# Side-chain changes in a minibinder directed at a Pseudomonas DUF1795 protein

The starting design was a helical minibinder of 91 residues, modelled against a DUF1795 domain-containing protein from an unclassified Pseudomonas.

Target sequence: MSLYRVNELALELPAEDYQDSSLNVLRFAALGTSLIISRSPLPAGGTLQATFLEQLNRLKGQVQGFQASEPQAVSIDGVPALEVRSHFSQNGNQVWQYQAALVVPHRAQLLALSYVKNQPLGDAEAAHWAQLKQSAQFF

Starting binder sequence: NNDEDAAEARRQFEAFKRALTELTAAIARAEREGASPERLKRLEELRETLHFIIWFVAVLRAVFPDSPADIVEVLNKFGDDLEEIKREIRQ

The binder lay across the target's strands and an adjoining helix, mainly through its own second helix. Binder F52, W55 and F56 gathered around target L59, while binder H51 and W55 hydrogen-bonded to the target's R39 backbone and S114, respectively. The following loop and third helix reached target N93, and the first helix met target Q19 and S21.

All structures, and every gain, loss or tie described here, were computed rather than measured. Each mutant was compared with the parent sequence, meaning the best design up to that point. Changes always refer to binder residues.

## 1. E48K

E48, in the second helix, only grazed target P43 and R58. Changing it to lysine was predicted to stabilize the complex, and the mutant became the parent sequence. K48 formed a salt bridge with target E54, though it also lay near the like charge of target R58. Binder E45 now paired with R58, itself close to E54. Removing an acid from this charged patch may have mattered as much as adding a base.

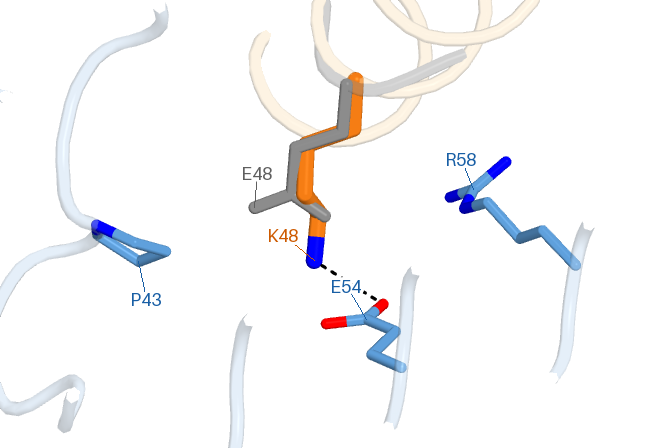
E48K beside target P43, E54 and R58, with the old side chain gray, the new one orange and target residues blue. Each close-up shows one of several predicted models, with close polar atoms joined by dashes; some don't hold up in repeat predictions, and the text doesn't count them.

## 2. F64M

F64, in the loop after the second helix, rested against target N93, Q94, V95 and N118. Methionine was computed to be about neutral and was not kept. M64 retained only the N93 contact, but binder A58 reached target I36 and the backbone of binder V63 bonded to target N118, possibly offsetting the loss.

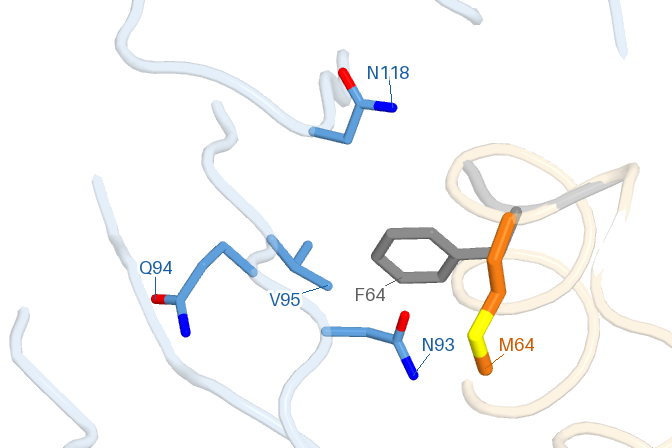
F64M with target N93, Q94, V95 and N118.

## 3. S67K

Loop residue S67 had no persistent contact with the target. Lysine here was expected to enhance affinity and joined K48 in the parent sequence. K67 hydrogen-bonded to target N93, suggesting that its length brought a donor within reach of an amide too distant for serine.

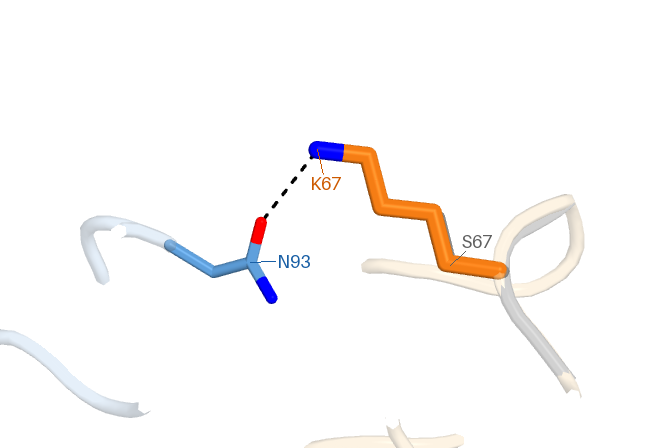
S67K with target N93.

## 4. H51A, F56I, A62V and P65E

H51 bonded to the target's R39 backbone and lay against S40 and P41, while F56 nestled among target L59, V63, F88 and Q90. A62 skimmed the target's strands, and P65 made no lasting contact. Together, the changes were predicted to destabilize the complex severely. No reliable binding arrangement emerged. Losing two well-engaged rings was a plausible cause, but the individual effects could not be separated.

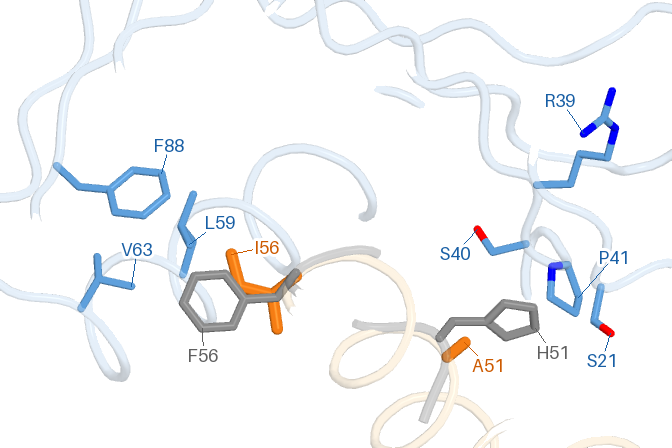
F56I and H51A with target S21, R39, S40, P41, L59, V63 and F88.

## 5. V63R

Binder V63, at the end of the second helix, leaned on target V116 and N118. Arginine was computed to be highly unfavorable. R63 hydrogen-bonded to target S34 and the G32 backbone and touched V116 and K117, but it also approached target R27. Repulsion and the difficulty of housing a long, charged side chain probably outweighed the new bonds.

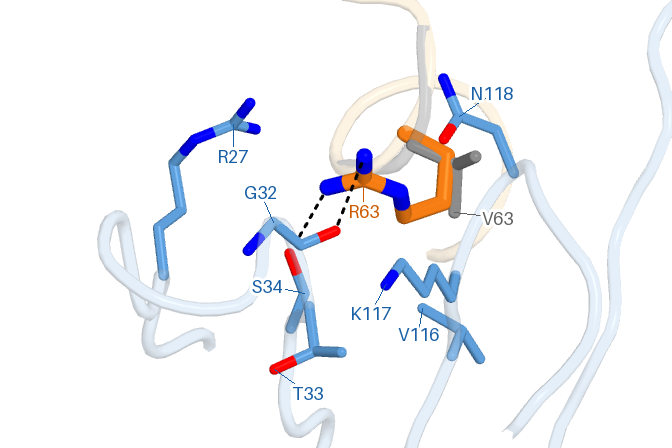
V63R with target R27, G32, S34, V116, K117 and N118.

## 6. F56L

The ring of F56, in the second helix, spanned target L59, V63, F88 and Q90. Affinity was expected to fall with leucine, so phenylalanine stayed. L56 still met target V63 and F88 but lost L59 and Q90. Although hydrophobic, it apparently filled the site less completely than the broad ring.

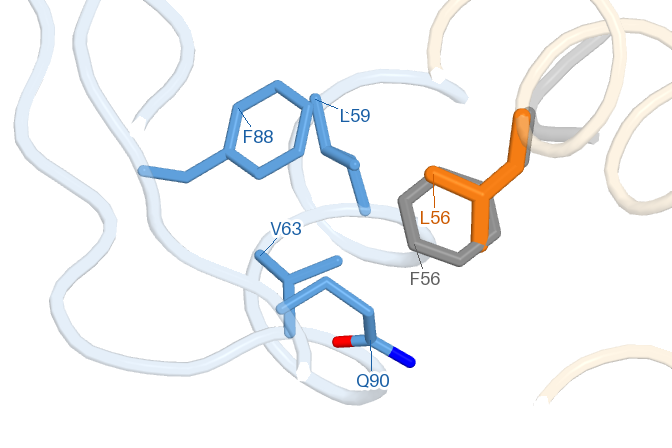
F56L with target L59, V63, F88 and Q90.

## 7. F56Y, A58F, A62R and E73Q

F56 occupied the site beside target F88, and A58 touched target L23. A62 and E73 had only glancing contacts, with the target's strands and N91, respectively. The combination was predicted to destabilize the complex greatly. Y56 kept the old ring's partners, F58 added target V25 and I36, R62 met V25, and Q73 bonded to N91. However, binder H51 and W55 lost their hydrogen bonds to the target, suggesting that the added bulk displaced the helix.

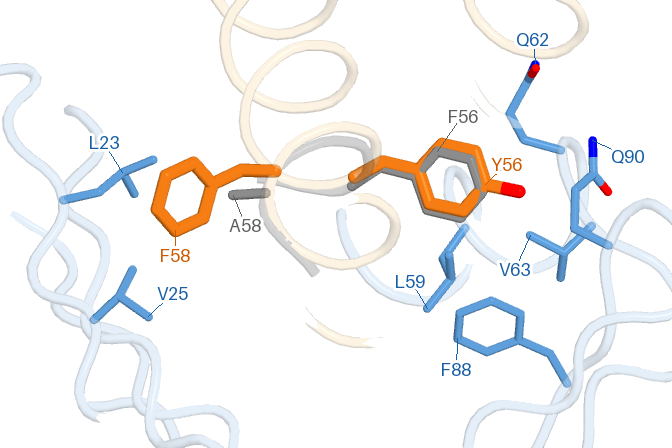
F56Y and A58F with target L23, V25, L59, Q62, V63, F88 and Q90.

## 8. E45N, H51Q, L60M and A62G

Within the second helix, E45 paired with target R58, H51 held the target's R39–P41 stretch, L60 touched target Q90, and A62 brushed the strands. This mutant was computed to be strongly unfavorable. N45 lost the salt bridge and Q51 the backbone hydrogen bond, while M60 kept Q90 and the G62 backbone bonded to target R27 and S34. The lost interactions and glycine's poor helix propensity could each have contributed.

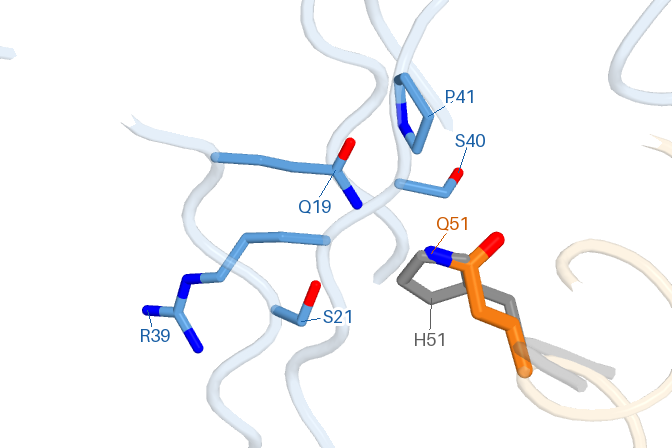
H51Q with target Q19, S21, R39, S40 and P41.

## 9. A62L

A62, late in the second helix, made only faint contact with target V25, R27, S34 and I36. Leucine was expected to reduce affinity. L62 pressed against V25, S34 and I36, and its backbone bonded to R27, so the contacts alone did not explain the decline. The gap may have been too shallow to take leucine without strain.

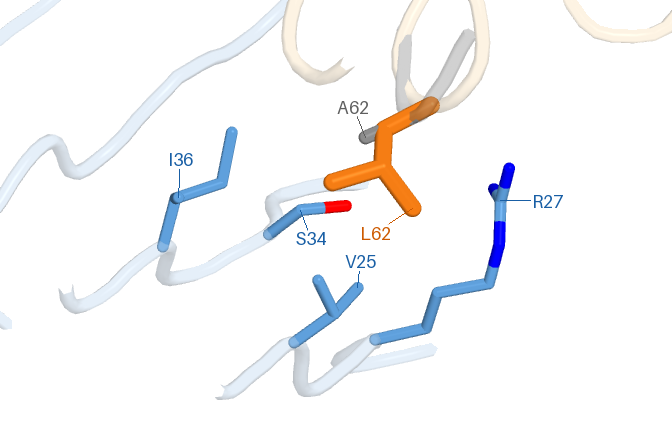
A62L with target V25, R27, S34 and I36.

## 10. E73L

E73, in the third helix, scarcely reached target N91. The change to leucine was predicted to destabilize the complex sharply, and the binder could no longer be placed with confidence. So marginal a contact offered no clear explanation.

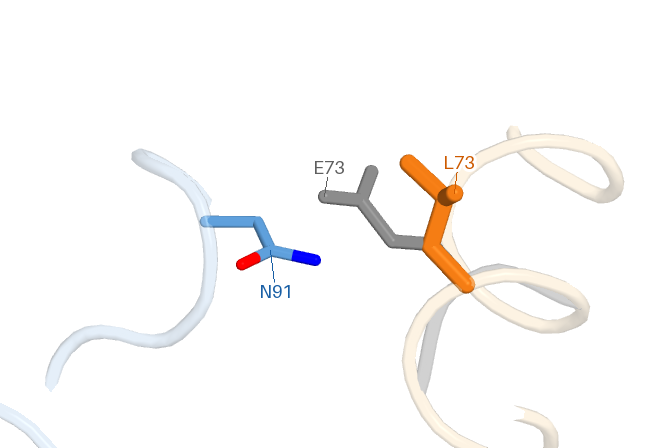
E73L, laid onto the parent's pose, with target N91.

## 11. F52M

F52, in the second helix, lay along R58, L59 and Q62 of the target's helix. Methionine was computed to be unfavorable. M52 kept the same partners, and binder K48 moved nearer target E54 and the like-charged R58. A flexible chain probably covered this surface less well than a rigid, flat ring.

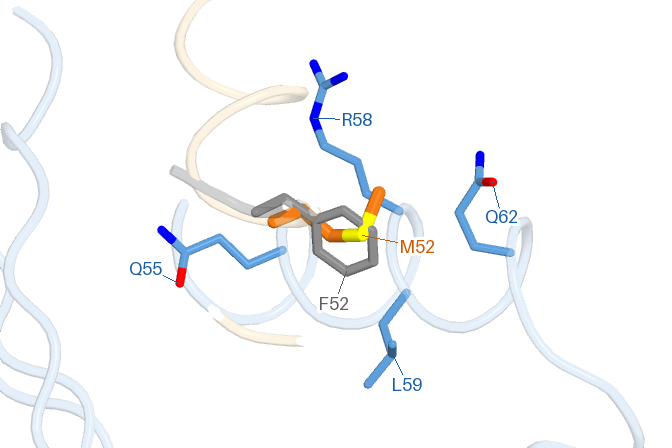
F52M with target Q55, R58, L59 and Q62.

## 12. E45A, I54T, F64L and D70F

E45 formed a salt bridge with target R58, and I54 grazed target L23. F64 covered target N93–V95 and N118, while D70 hydrogen-bonded to N93. A large reduction in affinity was expected for this set, which yielded no trustworthy model of the complex. It removed polar links at both ends of the interface, but no single change could be held responsible.

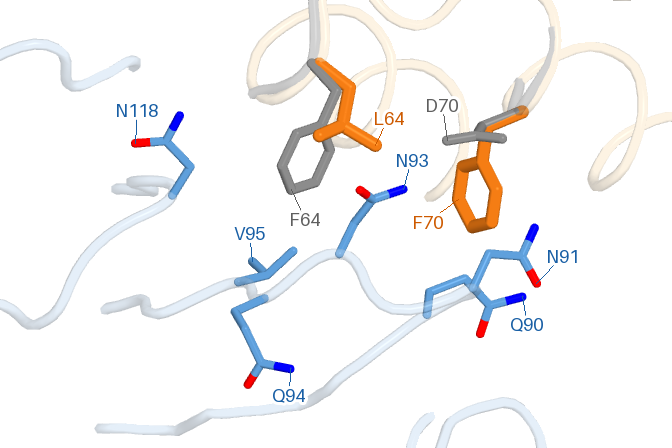
F64L and D70F, laid onto the parent's pose, with target Q90, N91, N93, Q94, V95 and N118.

## 13. K48L

K48, introduced earlier, was paired with target E54. Leucine was predicted to leave the stability of the complex essentially unchanged, and lysine was retained. L48 rested against target P43, and binder E45 lost its salt bridge to target R58. The tie suggested that lysine's earlier benefit came largely from removing glutamate, or that nonpolar contact could replace the ion pair.

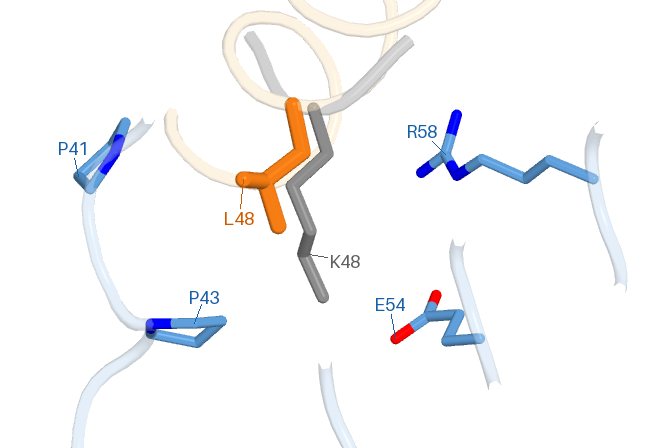
K48L with target P41, P43, E54 and R58.

## 14. F56I, A62L, D70E and F78Y

F56 filled the site beside target F88, A62 skimmed the strands, D70 bonded to target N93, and F78 touched target Q62. These changes were computed to be very unfavorable, with no dependable docking geometry. A62L had already been detrimental alone, as had a different aliphatic residue at 56, so both were reasonable but unproven suspects.

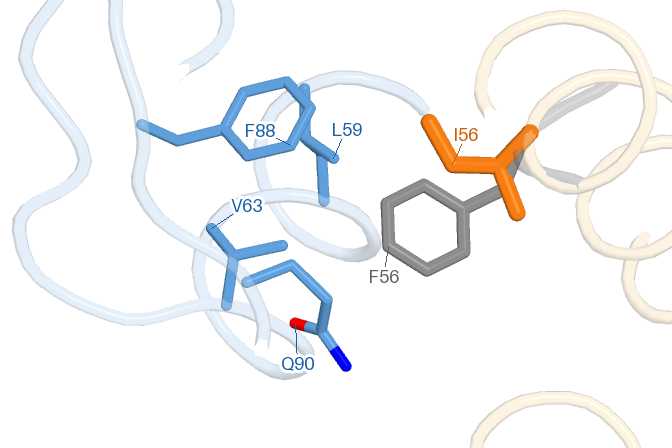
F56I, laid onto the parent's pose, with target L59, V63, F88 and Q90.

## 15. T24N, E44R, V63A and E88A

T24, in the first helix, lightly touched target Q19, and binder V63 leaned on target V116 and N118. Neither E44 nor E88 engaged the target consistently. This mutant was predicted to stabilize the complex, and all four changes entered the parent sequence. N24 settled against Q19, the A63 backbone bonded to N118, and binder L60 reached target F88, although binder E45 lost its salt bridge. R44 and A88 made no steady contacts. A smaller residue at 63 may have let the helix sit closer, and removing two acids may have helped, but no change was tested alone.

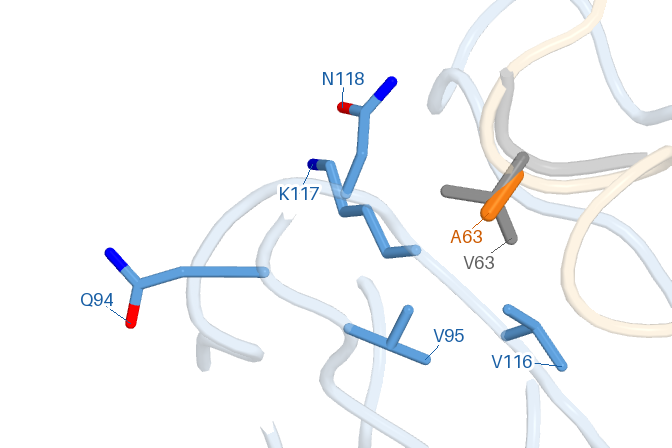
V63A with target Q94, V95, V116, K117 and N118.

## 16. N24K

The newly acquired N24 lay against target Q19. Lysine was expected to reduce affinity substantially and was not adopted. K24 kept Q19 and bonded to the target's D20 backbone, while binder L60 lost target F88. The longer side chain may have shifted the binder, though these contacts hardly accounted for so large an effect.

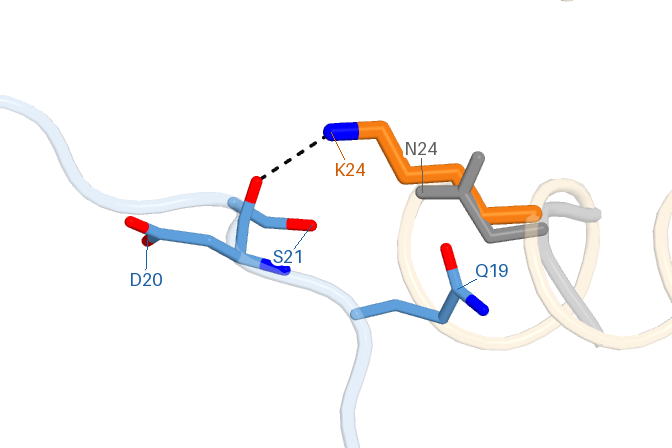
N24K with target Q19, D20 and S21.

## 17. F13I, F52R, V59H and E73D

F13 and E73 were peripheral, just reaching target L23 and N91, respectively. F52 covered target R58, L59 and Q62, and V59 sat against target I36 and V116. Marked destabilization of the complex was predicted, and the binder's position became uncertain. Arginine facing target R58 and a polar ring in a snug hydrophobic site were both plausible liabilities.

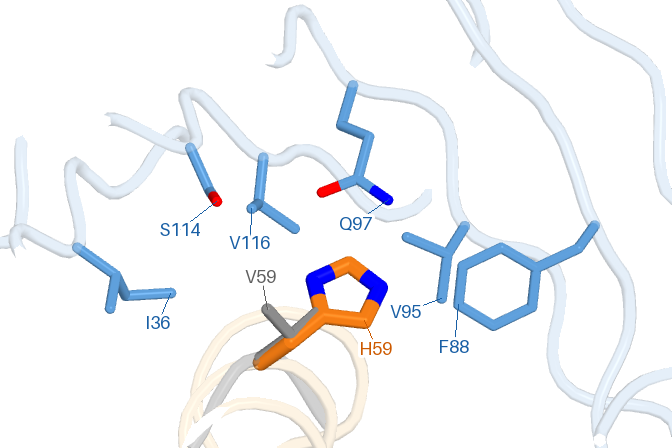
V59H, laid onto the parent's pose, with target I36, F88, V95, Q97, S114 and V116.

## Final design and target preferences

Mutant 15 was the best overall, carrying T24N, E44R, E48K, V63A, S67K and E88A. Its interface was modelled with confidence, and its predicted binding was far better than that of the starting design.

Final binder sequence: NNDEDAAEARRQFEAFKRALTELNAAIARAEREGASPERLKRLRELRKTLHFIIWFVAVLRAAFPDKPADIVEVLNKFGDDLEEIKRAIRQ

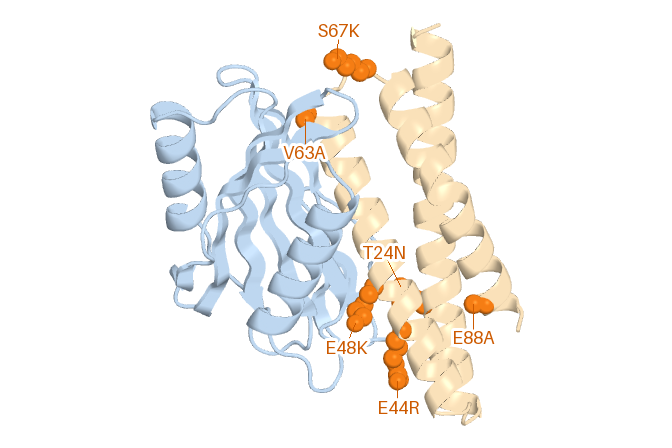
The final complex, with the target pale blue, the binder pale orange and side chains that differ from the start as orange spheres.

The predictions favored a second helix with a hydrophobic, aromatic center. Binder F52 against the target's helix and F56 beside target L59, V63 and F88 each outperformed the nonaromatic replacement tested alone. Binder H51, W55, V59 and L60 completed this face, with H51 and W55 supplying hydrogen bonds, although their individual importance was not isolated.

Toward the target's strands, the predictions favored small side chains: alanine over leucine at binder position 62, and alanine or valine over arginine at 63. At the edges, they favored lysine or leucine over glutamate at 48, and a long hydrogen-bond donor at 67, which joined binder D70 in holding target N93. Binder position 64 accepted phenylalanine or methionine.

The changes to avoid, by these estimates, were loss of the central rings, extra bulk at 62, positive charge near target R27, lysine at 24 and leucine at 73. Several unfavorable mutants gained contacts, so additional contact alone was a poor guide to predicted affinity.